Q: The target is protease synthase and sporulation protein PAI 2, from Alcaligenaceae.

Target sequence: MYIPEAFKEVRTEEIERIIREFPLACLVANTSEGLIAAHLPLILKGDEYLIGHIAKDNNMSSLIERDQEVMCIFRGDDAYVSAKDYPQKDAKNKKVPTWNYQAIHVYGTIRFYNDKRSRLAATGFLTKQIERDVHGEEAWRMADAPLDYIMEQIEEITAFDVTITKVLAKSKIGQNDTKDEFITVIENLEKREEDGMAQTMRKWLGDVGQEK

Starting minibinder: MPFTFVALLFASRRFSSVEEYEAAFKEEVRDVFGDNEEYARLLERPIRENPEEFRRFAEERLR

Predicted structure:
């Protein structure tokens, strides 16, 4: 991924937020049958692992070699920024349209697990995190279902982890614009109901203020 | 391998002893899977069956 210095995301908490809030990743691998991609939720554990699972019949586990490198792509907020979203007070406004976005590439080595405990753990931890993010304290838990039903359902999956080796993170959100330009874009994105990107930009403004 | 998913849950925490690590592991199992004893027995089995491997893994995370 091309990352100009101005857009390099170095805020560890922001990287973790994007992975947590946008857990549906694109996992890419180079195999003997060419490039493959899978779209699946992944959970970050510490700074060392991503945890996931696939359907038992998914041939991804047979195509990917043991300890093979994979790349997991997470995408945060994004929004189109019109030239009209910038301050319009000068006849020579030199802003062109762009796409604001955040993207994270997590590289690591993948391992698959077919034991009952690994399948329980992979699904249980994913369920806890995502259900808690959606419902808070009223979140559904795996233990809310009958044990024998859960044990039957996990027979249809294979668990995996990715041991993280490298992280590339980019936030292209207008960080090198003037403060007036940055704030004007936020306000116009809000008017167009691009609230996700607008909030992401407001958060960056607060975090930069704390660093300087 | 049996500890990969469960023991790694605590990679972001620091513990002063293996006993603290084990207690936190059991607490996480309860938090995720509730008070169901069959889940607890199944997920905690590697501690009983591979105590030296668990201890070594936990010791690497005491810092």
């Amino acid at each position: 991924m091309y990352i100009p210095e101005a857009f390099k995301e170095v805020r560890t908490e922001e990287i973790e937020r994007i992975i947590r809030e946008f857990p549906l990743a694109c996992l890419v691998a180079n195999t003997s049958e060419g490039l493959i991609a899978a779209h699946l939720p992944l959970i970050l554990k510490g700074d060392e692992y991503l945890i996931g699972h696939i359907a038992k019949d998914n041939n991804m586990s047979s195509l990917i070699e043991r300890d093979q490198e994979v790349m997991c792509i997470f995408r945060g907020d994004d929004a189109y920024v019109s030239a009209k979203d910038y301050p319009q007070k000068d006849a020579k406004n030199k802003k062109v349209p762009t796409w604001n976005y955040q993207a994270i590439h997590v590289y690591g080595t993948i391992r698959f697990y077919n034991d009952k405990r690994s399948r329980l753990a992979a699904t249980g931890f994913l369920t806890k995190q995502i259900e808690r993010d959606v419902h808070g304290e009223e979140a559904w838990r795996m233990a809310d279902a009958p044990l024998d039903y859960i044990m039957e359902q996990i027979e249809e999956i294979t668990a995996f982890d990715v041991t993280i080796t490298k992280v590339l993170a980019k936030s292209k959100i207008g960080q090198n614009d003037t403060k007036d330009e940055f704030i004007t874009v936020i306000e116009n994105l809000e008017k167009r109901e691009e609230d996700g990107m607008a909030q992401t930009m407001r958060k960056w403004l607060g975090d930069v203020g704390q660093e300087k | 391998m049996p500890f990969t998913f469960v023991a790694l849950l605590f990679a972001s925490r620091r513990f002063s002893s293996v006993e603290e690590y084990e207690a936190a592991f059991k607490e996480e199992v309860r938090d995720v899977f509730g008070d169901n004893e069959e889940y607890a027995r199944l997920l905690e089995r590697p501690i009983r069956e591979n105590p030296e491997e668990f201890r070594r893994f936990a010791e690497e995370r005491l810092r």

A: Every structure described here, and every gain, loss or lack of change in binding, is computed rather than measured.

Q: Does Tyr39Ala in the binder favour binding or disfavour it?

A: The prediction disfavours it, so the starting design remains the parent. Tyr39, in helix 3, rests against the target's Leu120, Ala143, Leu147 and Ile150. The alanine variant cannot be placed reliably, perhaps because a methyl group covers too little of this hydrophobic patch.

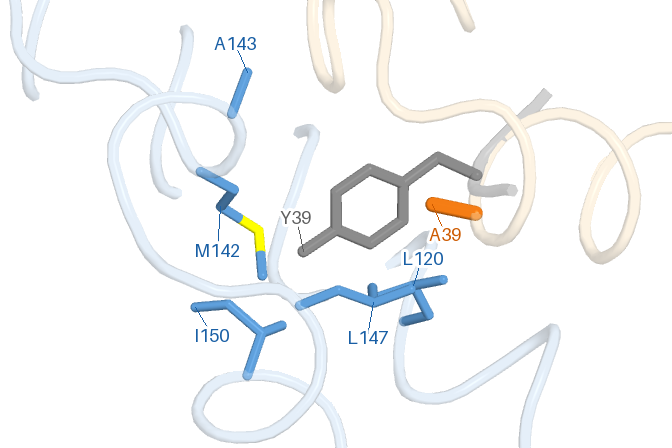
Tyr39Ala beside target Leu120, Met142, Ala143, Leu147 and Ile150, with the old side chain gray, the new one orange and target residues blue. Dashes in these pictures mark polar contacts in a single prediction; a bond that most other predictions lack is treated as absent in the text.

Q: Does Leu42Phe improve affinity for the target?

A: Yes, predicted affinity improves greatly, and this becomes the parent. Leu42, in helix 3, contacts target Lys116, Arg117, Leu120 and Met151. Phenylalanine keeps these, reaches Leu147 and adds a backbone hydrogen bond to Arg117. Its ring probably fills the site more completely.

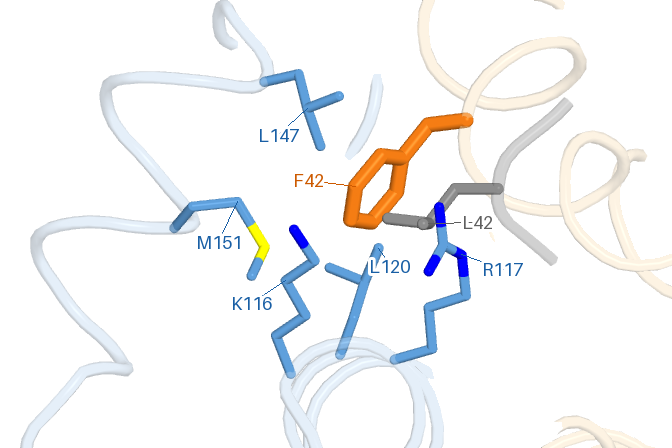
Leu42Phe among target Lys116, Arg117, Leu120, Leu147 and Met151.

Q: Does Ala11Asp/Phe42Val make a better or a worse binder?

A: A far worse one, as modelled. Valine retains only target Leu120 from the ring's partners, and the binder shifts. Loop position 11 just grazes target Lys45 before and after. Losing the ring is the likelier cause, though neither substitution is tested alone.

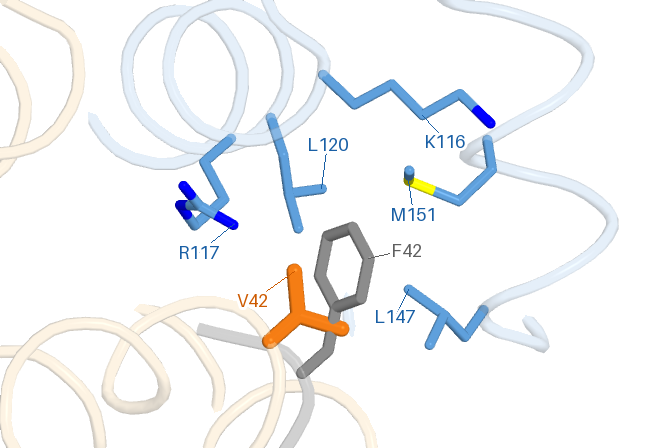
Phe42Val with target Lys116, Arg117, Leu120, Leu147 and Met151.

Q: Is the Ser12Gly variant worse at binding than the parent?

A: No, it is predicted to be equivalent, and the parent stays. This loop serine only brushes target Glu48, and glycine skims Glu48 and Tyr49, so there seems little to lose.

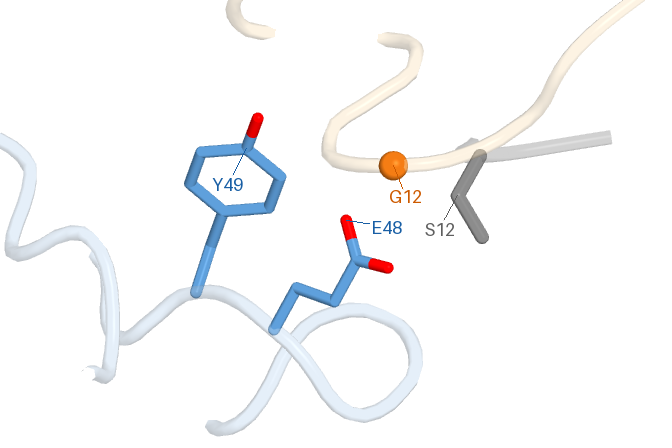
Ser12Gly near target Glu48 and Tyr49.

Q: With Glu28Trp, is binding tightened or loosened?

A: Seemingly neither, by prediction, so it is not kept. Glu28, in helix 2, hardly reaches target Phe125, whereas tryptophan lies against both Ala121 and Phe125. Binder Leu8 and Leu9 lose contact with that same Ala121, which may cancel the gain.

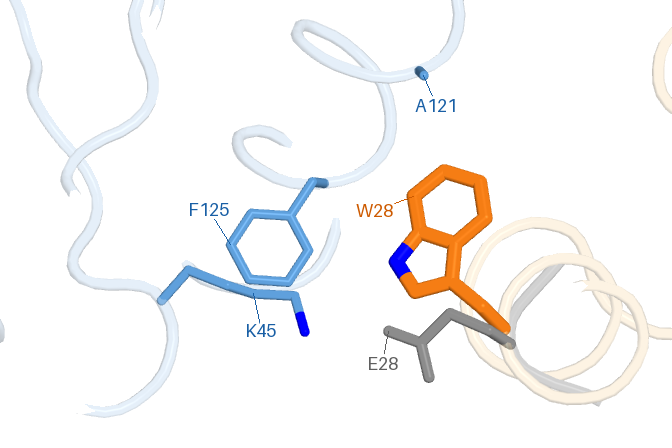
Glu28Trp with target Lys45, Ala121 and Phe125.

Q: Is binding favoured or disfavoured by Phe42Trp?

A: Disfavoured, in the prediction. Tryptophan keeps all of phenylalanine's partners, so those contacts do not explain it. The bulkier ring may disturb its surroundings: binder Glu38, for instance, loses its hydrogen bond to the backbone of target Leu147.

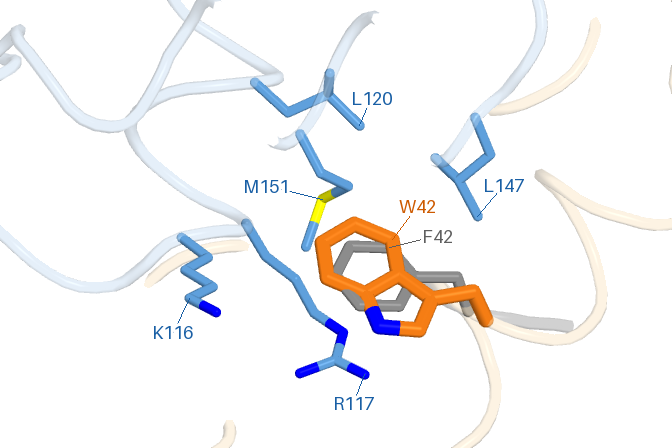
Phe42Trp among target Lys116, Arg117, Leu120, Leu147 and Met151.

Q: Does affinity improve with Leu9Phe?

A: Yes, computed affinity improves, and it joins Leu42Phe in the parent. Both side chains at this helix 1 position meet target Ala121 and Phe125, while a backbone hydrogen bond to Lys45 drops out. With no new partner to explain the gain, a better fit of ring against ring is one possibility.

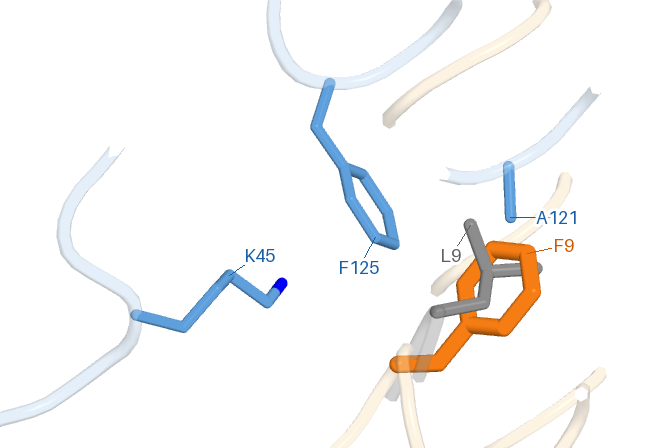
Leu9Phe beside target Lys45, Ala121 and Phe125.

Q: Is the binder better or worse with Glu38Asp?

A: Neither; predicted binding stays comparable, and Glu38 remains. In helix 3, the shorter aspartate still touches target Leu147 but gives up the hydrogen bond to its backbone. It also no longer sits close to the negative charge of target Asp148, which may compensate.

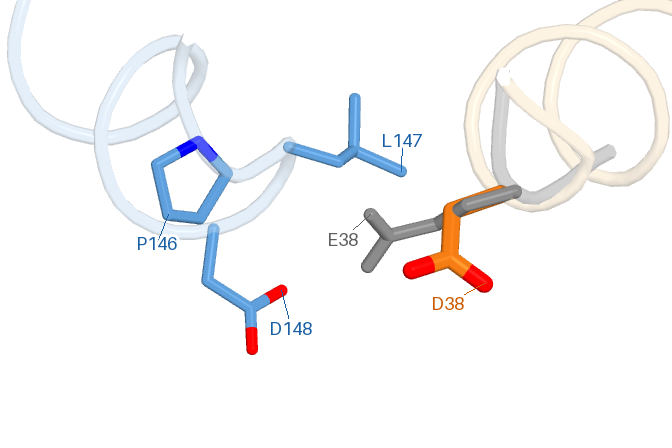
Glu38Asp near target Pro146, Leu147 and Asp148.

Q: Does the Thr4Glu/Phe5Asp variant bind less well than the parent?

A: Yes, it is predicted to be worse. In helix 1, position 4 keeps its contact with target Tyr113, while position 5 keeps Arg117 but loses Ser118. Both new carboxylates lie near target Asp115, so repulsion, loss of the ring or both could be responsible.

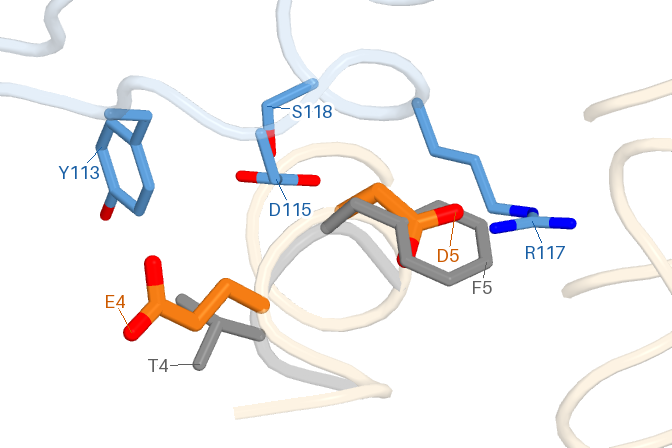
Thr4Glu/Phe5Asp with target Tyr113, Asp115, Arg117 and Ser118.

Q: Does Pro46Arg tighten binding or loosen it?

A: It loosens it greatly, by the look of the prediction. Pro46, in helix 3, leans on target Arg117, and the variant has no dependable placement. A long, positive side chain plausibly crowds and repels that arginine.

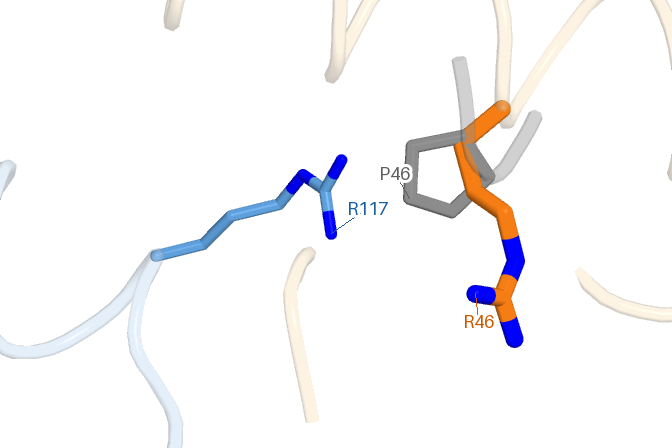
Pro46Arg overlaid on the parent's pose, beside target Arg117.

Q: Does Phe33Glu work for binding or against it?

A: Strongly against it, as computed. Phe33, in helix 2, nestles against target Leu120, Gly124 and Met142. With glutamate the binder's position becomes uncertain, probably because this nonpolar surface offers nothing to offset burying a charge.

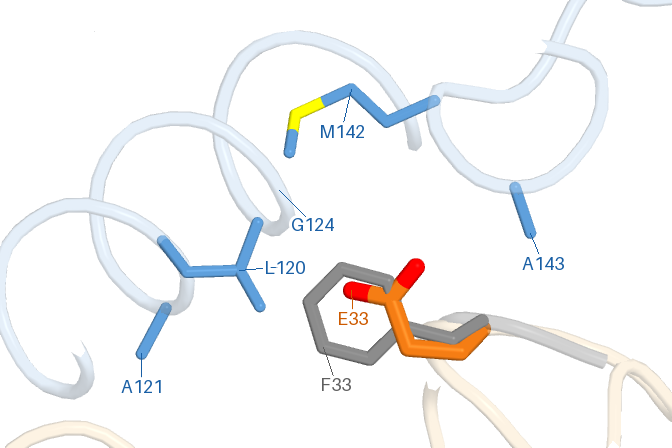
Phe33Glu with target Leu120, Ala121, Gly124, Met142 and Ala143.

Q: Does Asn36Tyr raise the affinity?

A: No, predicted affinity drops sharply. Asn36, in a binder loop, touches target Ala143 and hydrogen bonds to its backbone; tyrosine keeps only the packing. Binder Glu38 and Tyr39 also lose hydrogen bonds to the target backbone at Leu147 and Ala145, suggesting that the large ring unsettles its neighbours.

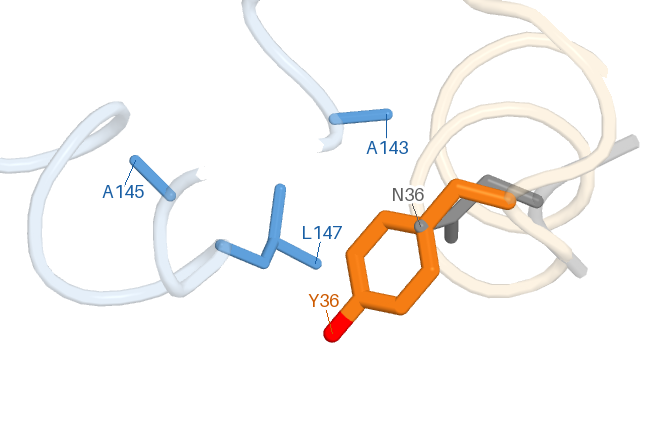
Asn36Tyr near target Ala143, Ala145 and Leu147.

Q: Does Phe5Gly/Ser12Gln give a better or a worse binder?

A: A worse one, by prediction. Phe5 sits against target Arg117 and Ser118, which glycine scarcely reaches. In this parent Ser12 hydrogen bonds to target Glu48, whereas glutamine merely brushes Arg111. Either loss could matter, and glycine may also weaken helix 1.

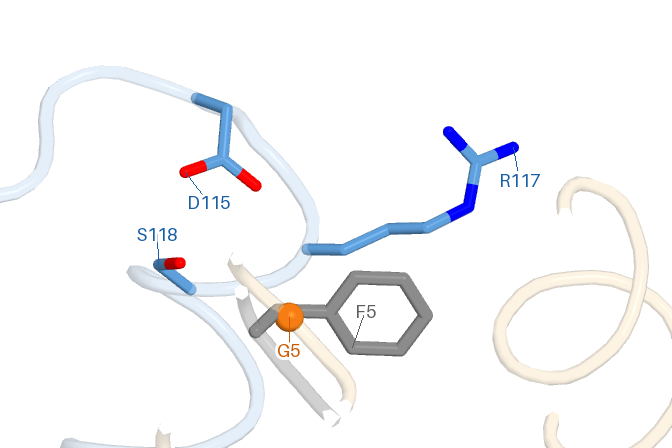
Phe5Gly beside target Asp115, Arg117 and Ser118.

Q: Is the Leu43Lys variant a poorer binder than the parent?

A: Yes, it is expected to be far poorer. Leu43, in helix 3, contacts target Arg117 and Leu120, and no trustworthy arrangement emerges with lysine. A positive charge probably sits badly between an arginine and a leucine.

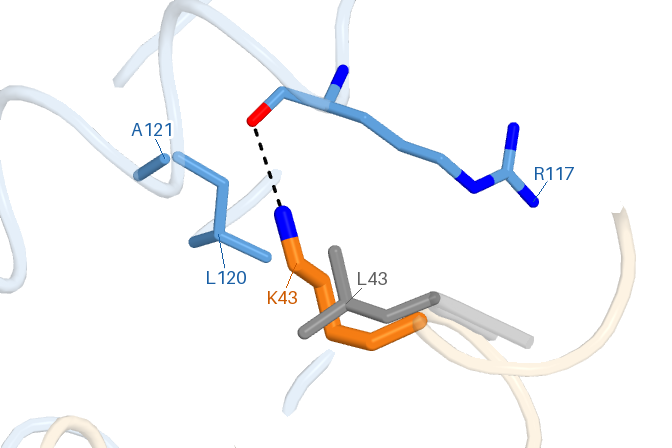
Leu43Lys with target Arg117, Leu120 and Ala121.

Q: With Asn36Ser/Arg41Glu, is binding tighter or looser?

A: Tighter, as modelled, and both substitutions enter the parent. Serine gives up asparagine's hydrogen bond and hardly meets target Ala143, but binder Phe33 gains a backbone-to-backbone hydrogen bond with that residue. Position 41, in helix 3, has no lasting target contact either way. A smaller residue 36 may let the backbones approach, but neither substitution can be credited alone.

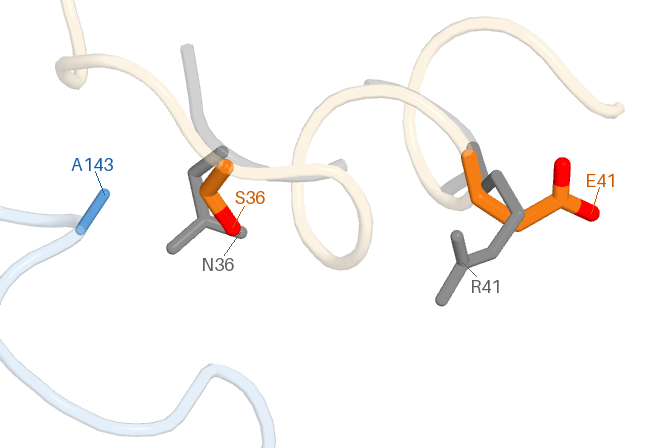
Asn36Ser/Arg41Glu with target Ala143.

Q: Does Phe10Leu favour binding or disfavour it?

A: Neither, the prediction suggests, so the parent stays. Neither side chain at this helix 1 position holds a contact with the target, which may explain the tolerance, although some polar contacts change elsewhere.

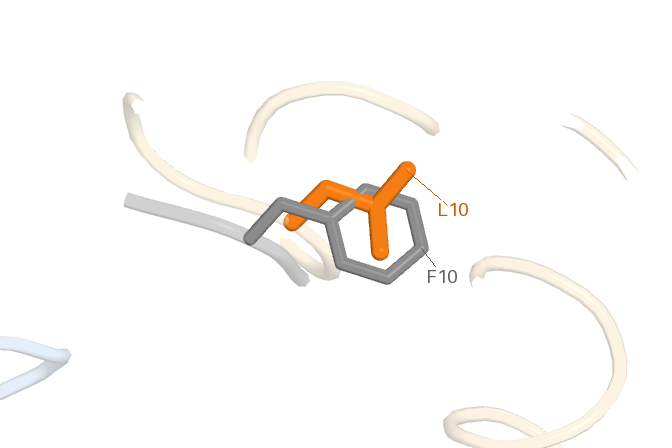
Phe10Leu, with no target residue near enough to draw.

Q: Which design ranks best overall?

A: The one carrying Leu9Phe/Asn36Ser/Arg41Glu/Leu42Phe, which has a confidently modelled interface and is predicted to bind far better than the start.

Its sequence: MPFTFVALFFASRRFSSVEEYEAAFKEEVRDVFGDSEEYAEFLERPIRENPEEFRRFAEERLR

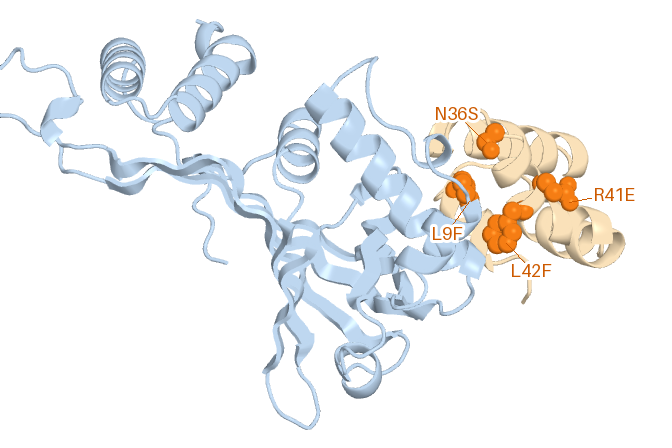
The final complex, with the target pale blue, the binder pale orange and side chains that differ from the start as orange spheres.

Q: What does this target want from a binder?

A: The predictions favour a hydrophobic cluster around target Leu120, supplied by binder Phe33, Tyr39, Phe42 and Leu43. Fit matters at position 42, where phenylalanine outranks both leucine and tryptophan. In helix 1, they favour Phe9 against target Ala121 and Phe125, and probably Phe5 against target Arg117 and Ser118. Binder position 36 seems to suit a small polar residue, with serine favoured in company with Glu41.

They disfavour charges at binder positions 33 and 43, arginine at 46 beside target Arg117, paired acidic residues near target Asp115, and a bulky ring at binder position 36.